Nanobody recognition of an alpha/beta hydrolase

A glutamate on a helix of the target, an alpha/beta hydrolase, meets the starting nanobody through both a salt bridge and tyrosine hydrogen bonds. All structures and outcomes here are computed rather than measured, with each effect judged by comparing predicted interfaces.

Target sequence: MEYSILIVPGLGDSTTGHWQDNWLHHFPNAKKVIQDNWNQPQLQDWLTNLNTTIKSIDTPIVIVAHSLAVSLVAHWSQQNDTSKIAGALLVAPADVESPAHTPEEIWNFAPIPLNKLNYPSIVITSDNDPYISVERAEYLSKNWRSRFYNVGSKGHLNFASNLGLWEEGQEILQDLLLQIAQNKK

Starting nanobody: QVQLVESGGGLVQAGGSLRLSCAASGFPIRLYDMAWFRRAPGKEREFVAYIDVGGDSTEYTDSVKGRFTISRDHAKNTVSLQMNSLRPEDTAVYYCAKVYDSSPYIGNYWGQGTRVTVSA

Here is the predicted structure of the unmutated complex.
């Protein structure tokens, strides 16, 4: 059974040159959540648009979230029926609870929900991510009951990381898909 | 409250050098990717240079590679553009930009600009 891949960008959108944009155009089954204001995210507005997009998809969904959107998915999952979510790839969470290290535009997503996620998930982190420590990313993953994967020193895994189609990320996605398929047995 | 103020422009002969500076106030640049754009007379604004939040990753438009260097100074809250081997086609108003997690080819907020004129 084919899954829909749902691309969930963070602050500023993920446009030309970002691996999420490359994945959106590479995978025929990929869709993207559209937000009304990418530069001034408001939690409730973003939750509404995420929820509307999820409801519009008739297949099981694999979420692919980056940065601020990782917190968005955690908020959504705490408040909603997750039965349509087959799994999630949670890439480079931004630590919205750390004002010293993050843009103020994202602080309204605090506090980050720590409830376990009721679907298979992988948190991907980078050693030198300026917006979260490895320790904080691992802490979130443990609370969410996600697998935890460190890709080395790749910055925030954004445009500046120059990932292209991000072959390593696609391998991790395939590993998640394998886990999802095995759990359905 | 949020401001980007460019300085260091001026008139220079071809082959010369200039260093542009961008002073940010109202936000710490250490939390944002930063870029330079320019608008030549009669043309659209175009991307020039990009530097990520850590300073480890930079990108340049092809016409300036090897001649221009972007840098950041978090203590002074400034971004700089060192422009060497200047050519008449580099004549433009240069803008500093705050860039979010999007493509650097779309700046999210710009300053007022500083004029650079390169004479033959």
């Amino acid at each position: 059974m084919e899954y829909s891949i749902l691309i969930v960008p963070g602050l500023g959108d993920s446009t030309t040159g970002h691996w999420q944009d490359n994945w959106l155009h590479h995978f025929p089954n990929a869709k993207k959540v559209i937000q009304d204001n990418w530069n001034q995210p408001q939690l409730q507005d973003w939750l509404t648009n995420l929820n509307t997009t999820i409801k519009s998809i008739d297949t099981p969904i694999v979420i692919v979230a980056h940065s601020l959107a990782v917190s968005l998915v955690a908020h959504w999952s705490q408040q909603n029926d997750t039965s349509k979510i087959a799994g999630a790839l949670l890439v480079a969470p931004a630590d919205v609870e750390s004002p010293a290290h993050t843009p103020e535009e994202i602080w309204n997503f605090a506090p980050i929900p720590l409830n376990k996620l009721n679907y298979p998930s992988i948190v991907i982190t980078s050693d030198n991510d300026p917006y979260i420590s490895v320790e904080r990313a691992e802490y979130l993953s443990k609370n969410w009951r996600s697998r935890f994967y460190n890709v080395g020193s790749k910055g925030h895994l954004n445009f500046a990381s120059n990932l292209g189609l991000w072959e390593e990320g696609q391998e991790i996605l395939q590993d998640l898909l394998l886990q999802i398929a095995q759990n359905k047995k | 409250q949020v401001q980007l103020v460019e300085s260091g422009g001026g008139l220079v002969q071809a082959g010369g050098s200039l260093r542009l500076s961008c002073a940010a106030s109202g936000f710490p640049i250490r939390l944002y990717d930063m870029a330079w754009f320019r608008r030549a007379p009669g043309k659209e604004r175009e991307f020039v240079a990009y530097i990520d939040v850590g300073g480890d990753s930079t990108e340049y438009t092809d016409s300036v590679k090897g001649r221009f260097t972007i840098s950041r100074d978090h203590a002074k809250n400034t971004v700089s553009l060192q422009m060497n081997s200047l050519r008449p086609e580099d004549t433009a108003v240069y803008y500093c930009a705050k860039v979010y997690d999007s493509s650097p080819y779309i700046g999210n907020y710009w300053g007022q600009g500083t004029r650079v004129t390169v004479s033959a």

Numbering runs sequentially along each chain and follows no antibody scheme. Residues belong to the binder unless assigned to the target. The glutamate, target E105, pairs with K98 and hydrogen-bonds to Y32 and Y100. Around it the site consists mostly of loops, along with a helical patch at target F159 and A160. The nanobody's binding loops, CDR1, CDR2 and CDR3, all take part. Each round mutates the best design so far, called the incumbent, and is judged against it.

Round 1. R30F/Y32R alters CDR1, where R30 hydrogen-bonds to the backbone of target A100, and Y32 lies against target P103 and bonds to target E105. The pair is predicted to weaken binding greatly and is dropped. No reliable pose emerges. Phenylalanine cannot supply arginine's hydrogen bond, and arginine lacks tyrosine's ring, so either mutation could be responsible.

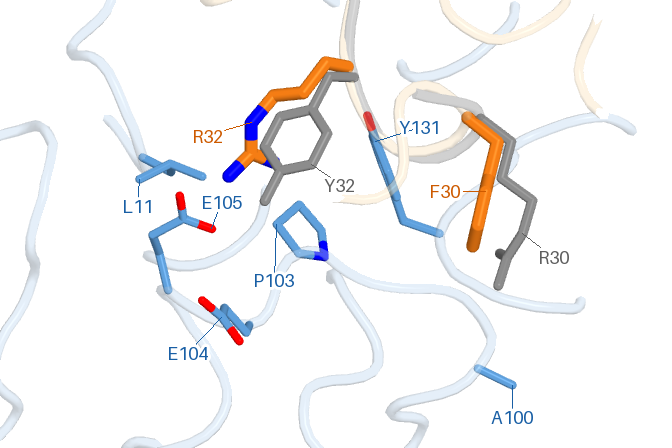
R30F/Y32R is overlaid on the earlier pose, with old side chains gray, new ones orange, and target residues, including A100, P103 and E105, blue. Throughout, dashed lines are the polar contacts of just the one model drawn; the text counts only contacts that most of the models share.

Round 2. L31N/D101S replaces a CDR1 leucine that touches target H101 and bonds through its backbone to target Y131, and a CDR3 aspartate that bonds to target N158. The variant ranks about level, and the incumbent stays. N31 bonds to the backbone of target P99 and T102, while S101 touches target Y131 and holds target N158 through its backbone. R30 loses its bond, but Y32 and D33 gain others, so the changes may cancel.

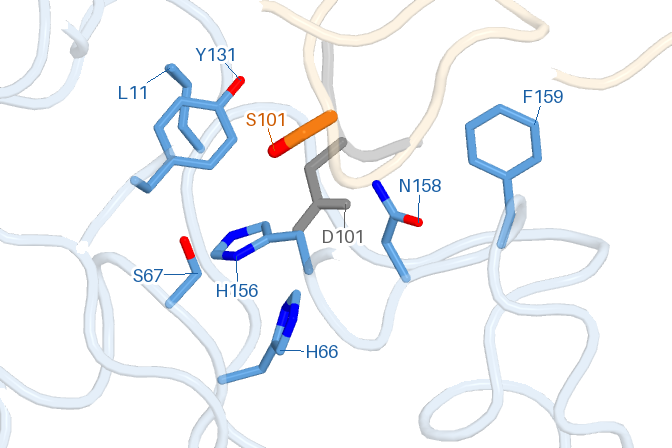
D101S is shown with target Y131, H156 and N158.

Round 3. I29L changes a CDR1 residue with no lasting target contact. The calculation disfavors it, and isoleucine stays. Leucine also remains clear of the target, and a new contact between Y105 and target F159 does not explain the loss. Isoleucine's branching may help shape the loop.

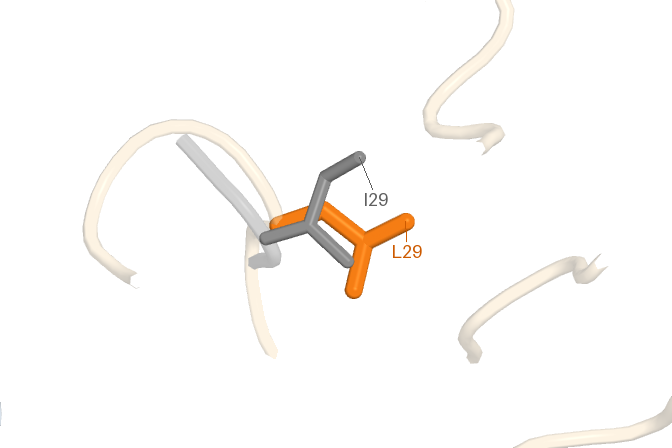
I29L is shown with no target residue near enough to draw.

Round 4. R30Y/Y50M exchanges the arginine bonded to target A100 and a CDR2 tyrosine resting on target F159 and A160. The variant ranks far lower and is set aside. It cannot be placed on the target with confidence. Losing the hydrogen bond, the aromatic packing or both is a plausible cause.

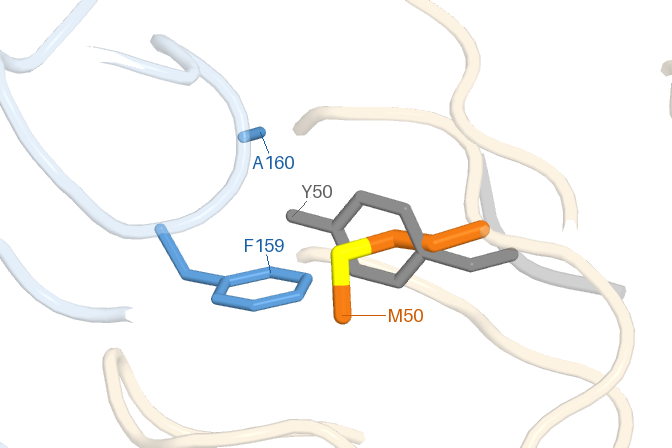
Y50M is shown beside target F159 and A160.

Round 5. D56P/N108S alters a CDR2 aspartate with no stable partner on the target and a CDR3 asparagine that bonds to target N39. Predicted binding is essentially unchanged, so the starting design remains the incumbent. P56 makes no lasting contact, and the shorter S108 only grazes target N39. Compensation may come from S102, now bonded to the backbone of target L11, and Y105, now against target F159.

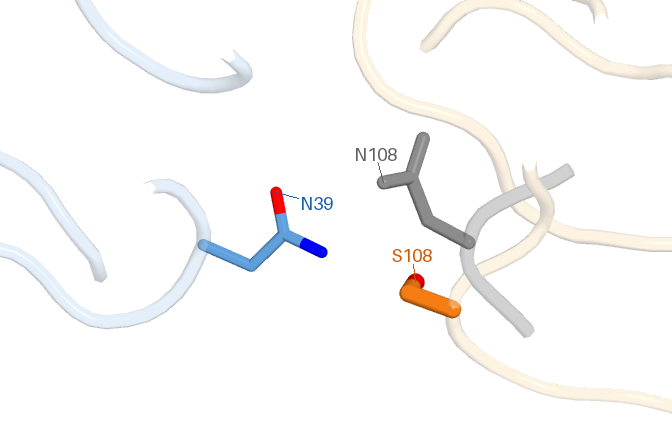
N108S is shown beside target N39.

Round 6. G54L adds a side chain at a CDR2 position that has no steady hold on the target. The mutation is predicted to strengthen binding and is carried forward. L54 settles against target P130. Proline's ring offers a nonpolar surface, and covering it with leucine probably accounts for the gain.

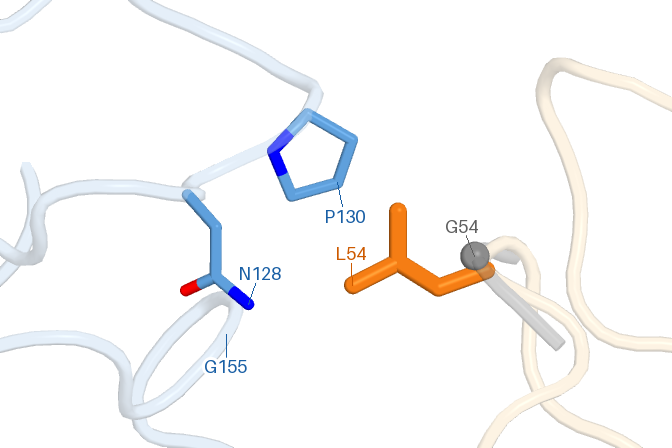
G54L is shown with target N128, P130 and G155.

Round 7. S57V/D101L puts nonpolar groups in place of a CDR2 serine that touches target A160 and the aspartate that, in this incumbent, bonds to target H156 and touches target N158. The calculation shows no clear preference, and neither mutation is kept. V57 retains the serine's contact. L101 lies against target L11, Y131 and H156, with a backbone bond to target N158, suggesting that packing can offset the lost carboxylate here.

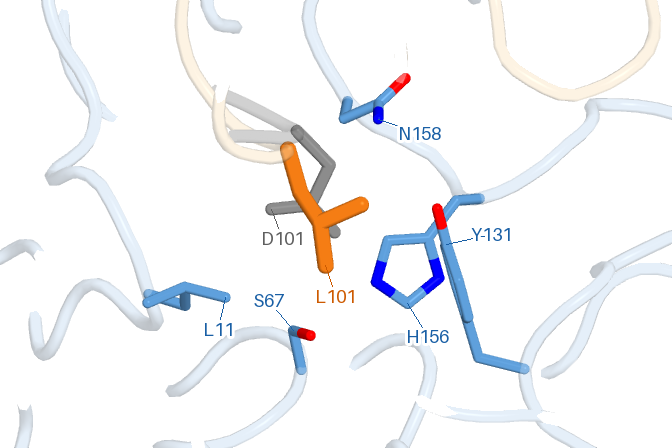
D101L is shown among target L11, Y131, H156 and N158.

Round 8. S57T/S102G changes the serine beside target A160 and a CDR3 serine that contacts target G12 and D13, bonding to the former's backbone. Together they are predicted to boost binding, and both join the incumbent. T57 touches target A160 and bonds to its backbone, while G102 skims the target loop from L11 to T15. The gain could reflect threonine's bond, glycine's small size and flexibility, or both.

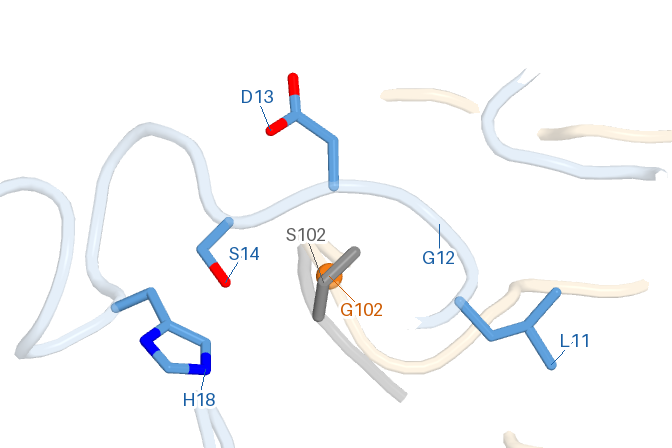
S102G is shown with target L11, G12, D13, S14 and H18.

Round 9. D33N/I106K neutralizes a CDR1 aspartate without persistent target contact and places a charge at a CDR3 position that brushes target T15. This design ranks higher and becomes the incumbent. Neither new residue engages the target steadily. Elsewhere, D101 gains contact with target H66 and a backbone-to-backbone bond with target F159, the S103 backbone bonds to target T15, and Y105 leaves target F159. The benefit seems indirect, perhaps through loop seating or a more positive charge, and cannot be assigned to either mutation.

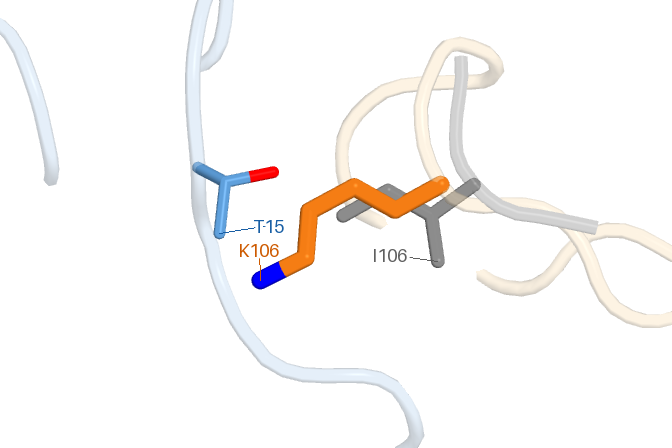
I106K is shown near target T15.

Round 10. D101K/S103T reverses the charge of the residue that meets target H66, H156, N158 and F159, and enlarges a serine lying against target T15 and T16. The calculation strongly disfavors the pair, which is discarded. No dependable pose is found. A long, positive lysine may suit the aspartate's hydrogen-bonding partners poorly, although threonine could also contribute.

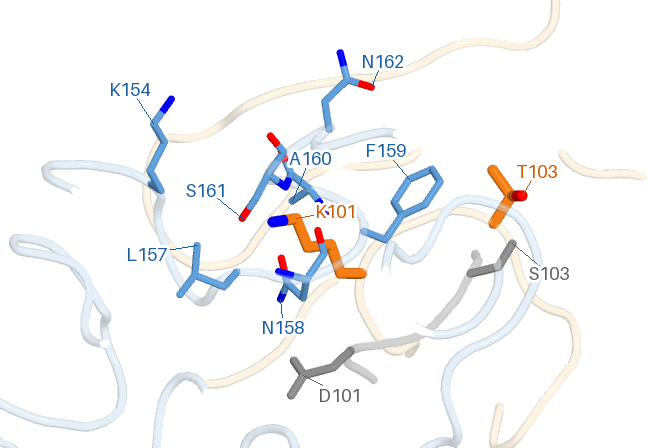
D101K/S103T is overlaid on the earlier pose near target N158, F159 and A160.

Round 11. Y32L/L54W replaces the tyrosine at target P103 and E105 and the leucine on target P130. Binding is predicted to diminish sharply, and the incumbent stands. The variant's placement is uncertain. Leucine cannot reproduce the hydroxyl bond to glutamate, and tryptophan may be too bulky beside the proline, but the effects are not separated.

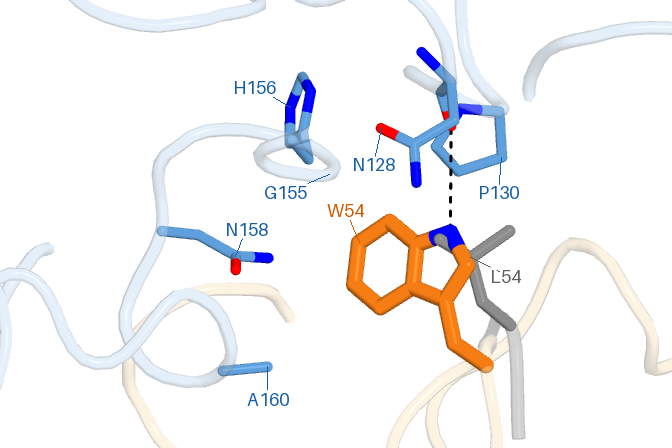
L54W is shown with target N128, P130 and H156.

Round 12. D52E/E59D lengthens a CDR2 acid that touches target A160 and shortens another that lacks a regular contact. The result ranks lower and is not retained. E52 still touches target A160 and D59 remains unengaged, but D101 loses its backbone bond to target F159. Since charge is conserved, side-chain length may be affecting how the neighboring loop sits.

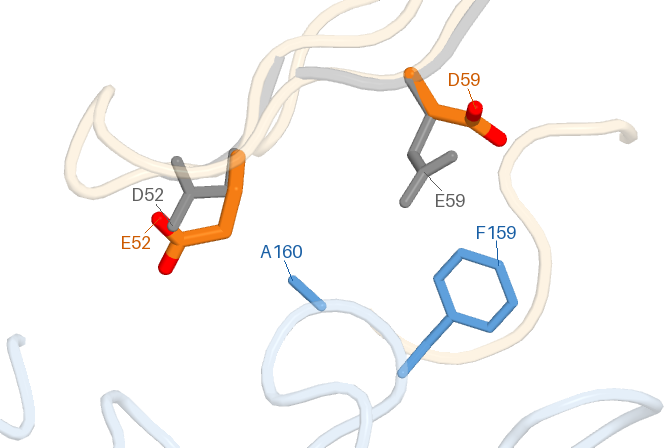
D52E/E59D is shown with target F159 and A160.

Round 13. G102R introduces a long, charged side chain where glycine lightly meets target G12, D13, T15 and F159. It is predicted to weaken binding severely, so glycine stays. R102 merely grazes target F159, and D101 loses its contact with target H66 and its bonds to target H156 and F159. Arginine probably lacks room and displaces CDR3.

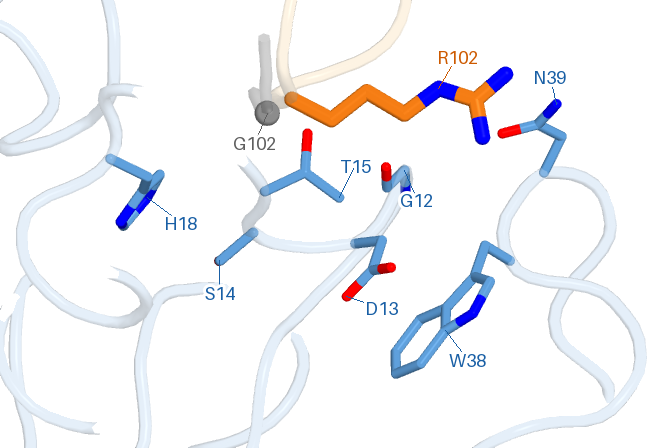
G102R is shown with target G12, D13, T15 and W38.

Round 14. D101S, now on its own, shortens the aspartate that touches target H66 and bonds to target H156, N158 and F159. The mutant ranks far lower, and aspartate is retained. S101 keeps only its packing against target N158, and S103 loses its backbone bond to target T15. Serine may have been tolerated in round 2 because aspartate was then less extensively engaged, or because L31N compensated.

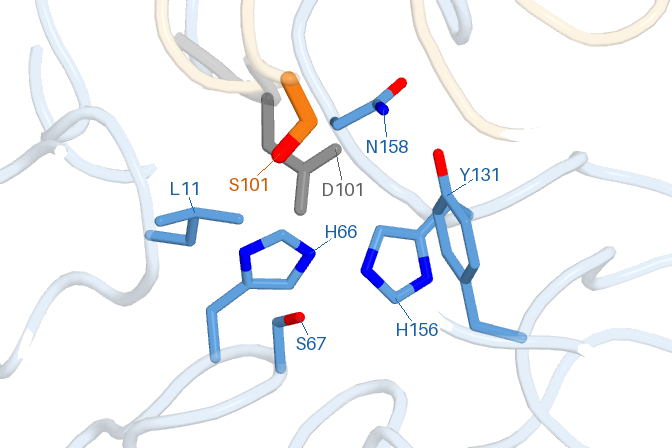
D101S is shown among target H66, S67, H156 and N158.

Round 15. L31V/V53T trims the leucine on target H101 and T102 and gives a hydroxyl to a CDR2 position in faint contact with target P130 and Y131. The calculation disfavors the combination, leaving the incumbent in place. V31 keeps the leucine's contacts and adds target P103, while T53 rests on target P130 and bonds to target Y131. However, the CDR3 backbone bonds to target F159 and T15 disappear, which may outweigh the local gains.

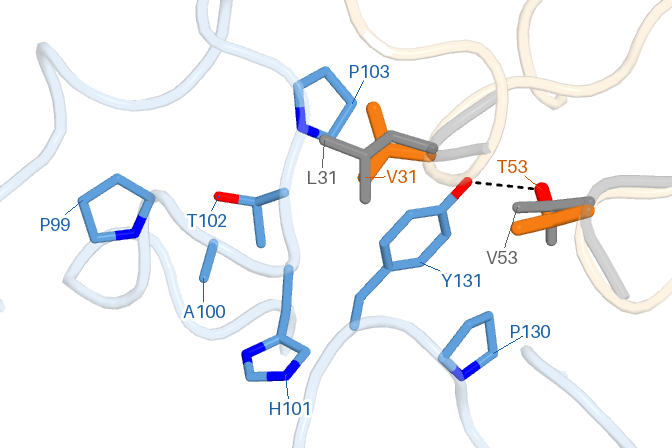
L31V/V53T is shown with target H101, T102, P103, P130 and Y131.

Round 16. Y32I/Y100K replaces both tyrosines bonded to target E105, of which Y32 also covers target P103 and Y100 covers target L11, G12 and N39. The pair is predicted to diminish binding greatly and is rejected. No trustworthy pose results. Although lysine could in principle pair with glutamate, it apparently cannot make up for the lost rings and hydroxyls.

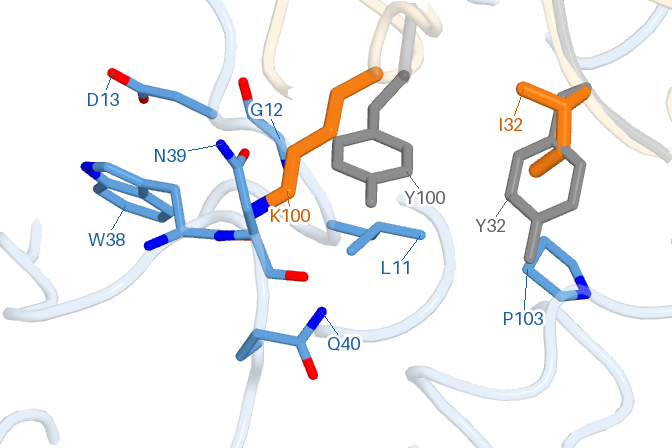
Y32I/Y100K is overlaid on the earlier pose near target L11, G12, N39 and P103.

The best design is the incumbent from round 9, which carries D33N/G54L/S57T/S102G/I106K and ranks far higher than the start in the calculation.

Final nanobody: QVQLVESGGGLVQAGGSLRLSCAASGFPIRLYNMAWFRRAPGKEREFVAYIDVLGDTTEYTDSVKGRFTISRDHAKNTVSLQMNSLRPEDTAVYYCAKVYDGSPYKGNYWGQGTRVTVSA

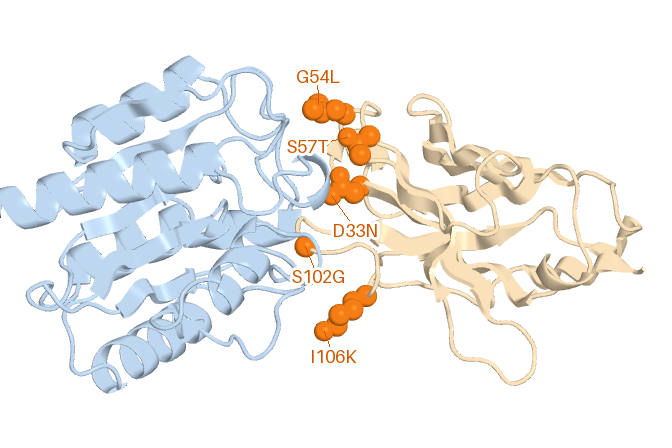
The whole final complex is shown with the target pale blue, the binder pale orange and the side chains that differ from the start as orange spheres.

The predictions favor a binder that surrounds target E105 with tyrosines at 32 and 100 and a lysine at 98, holds the target's A100 to T102 loop with R30 and L31, and meets target F159 with Y50 and P104. The evidence has limits, since K98 and P104 are never varied and the others change only in paired mutations.

In CDR3, the calculation prefers aspartate at 101 once it bonds to both target H156 and N158, together with a small neighbor at 102. In CDR2, it favors a medium-sized nonpolar side chain at 54 against target P130, the only gain traced to a single mutation. Threonine at 57, bonded to the backbone of target A160, is favored jointly with G102, as is N33 with K106.

The predictions argue against arginine at 102, against removing the interface tyrosines or R30, and against assuming that conservative changes such as I29L or D52E/E59D are harmless. New contacts elsewhere appear to be a poor trade when they cost CDR3 its backbone bonds to target F159 and T15.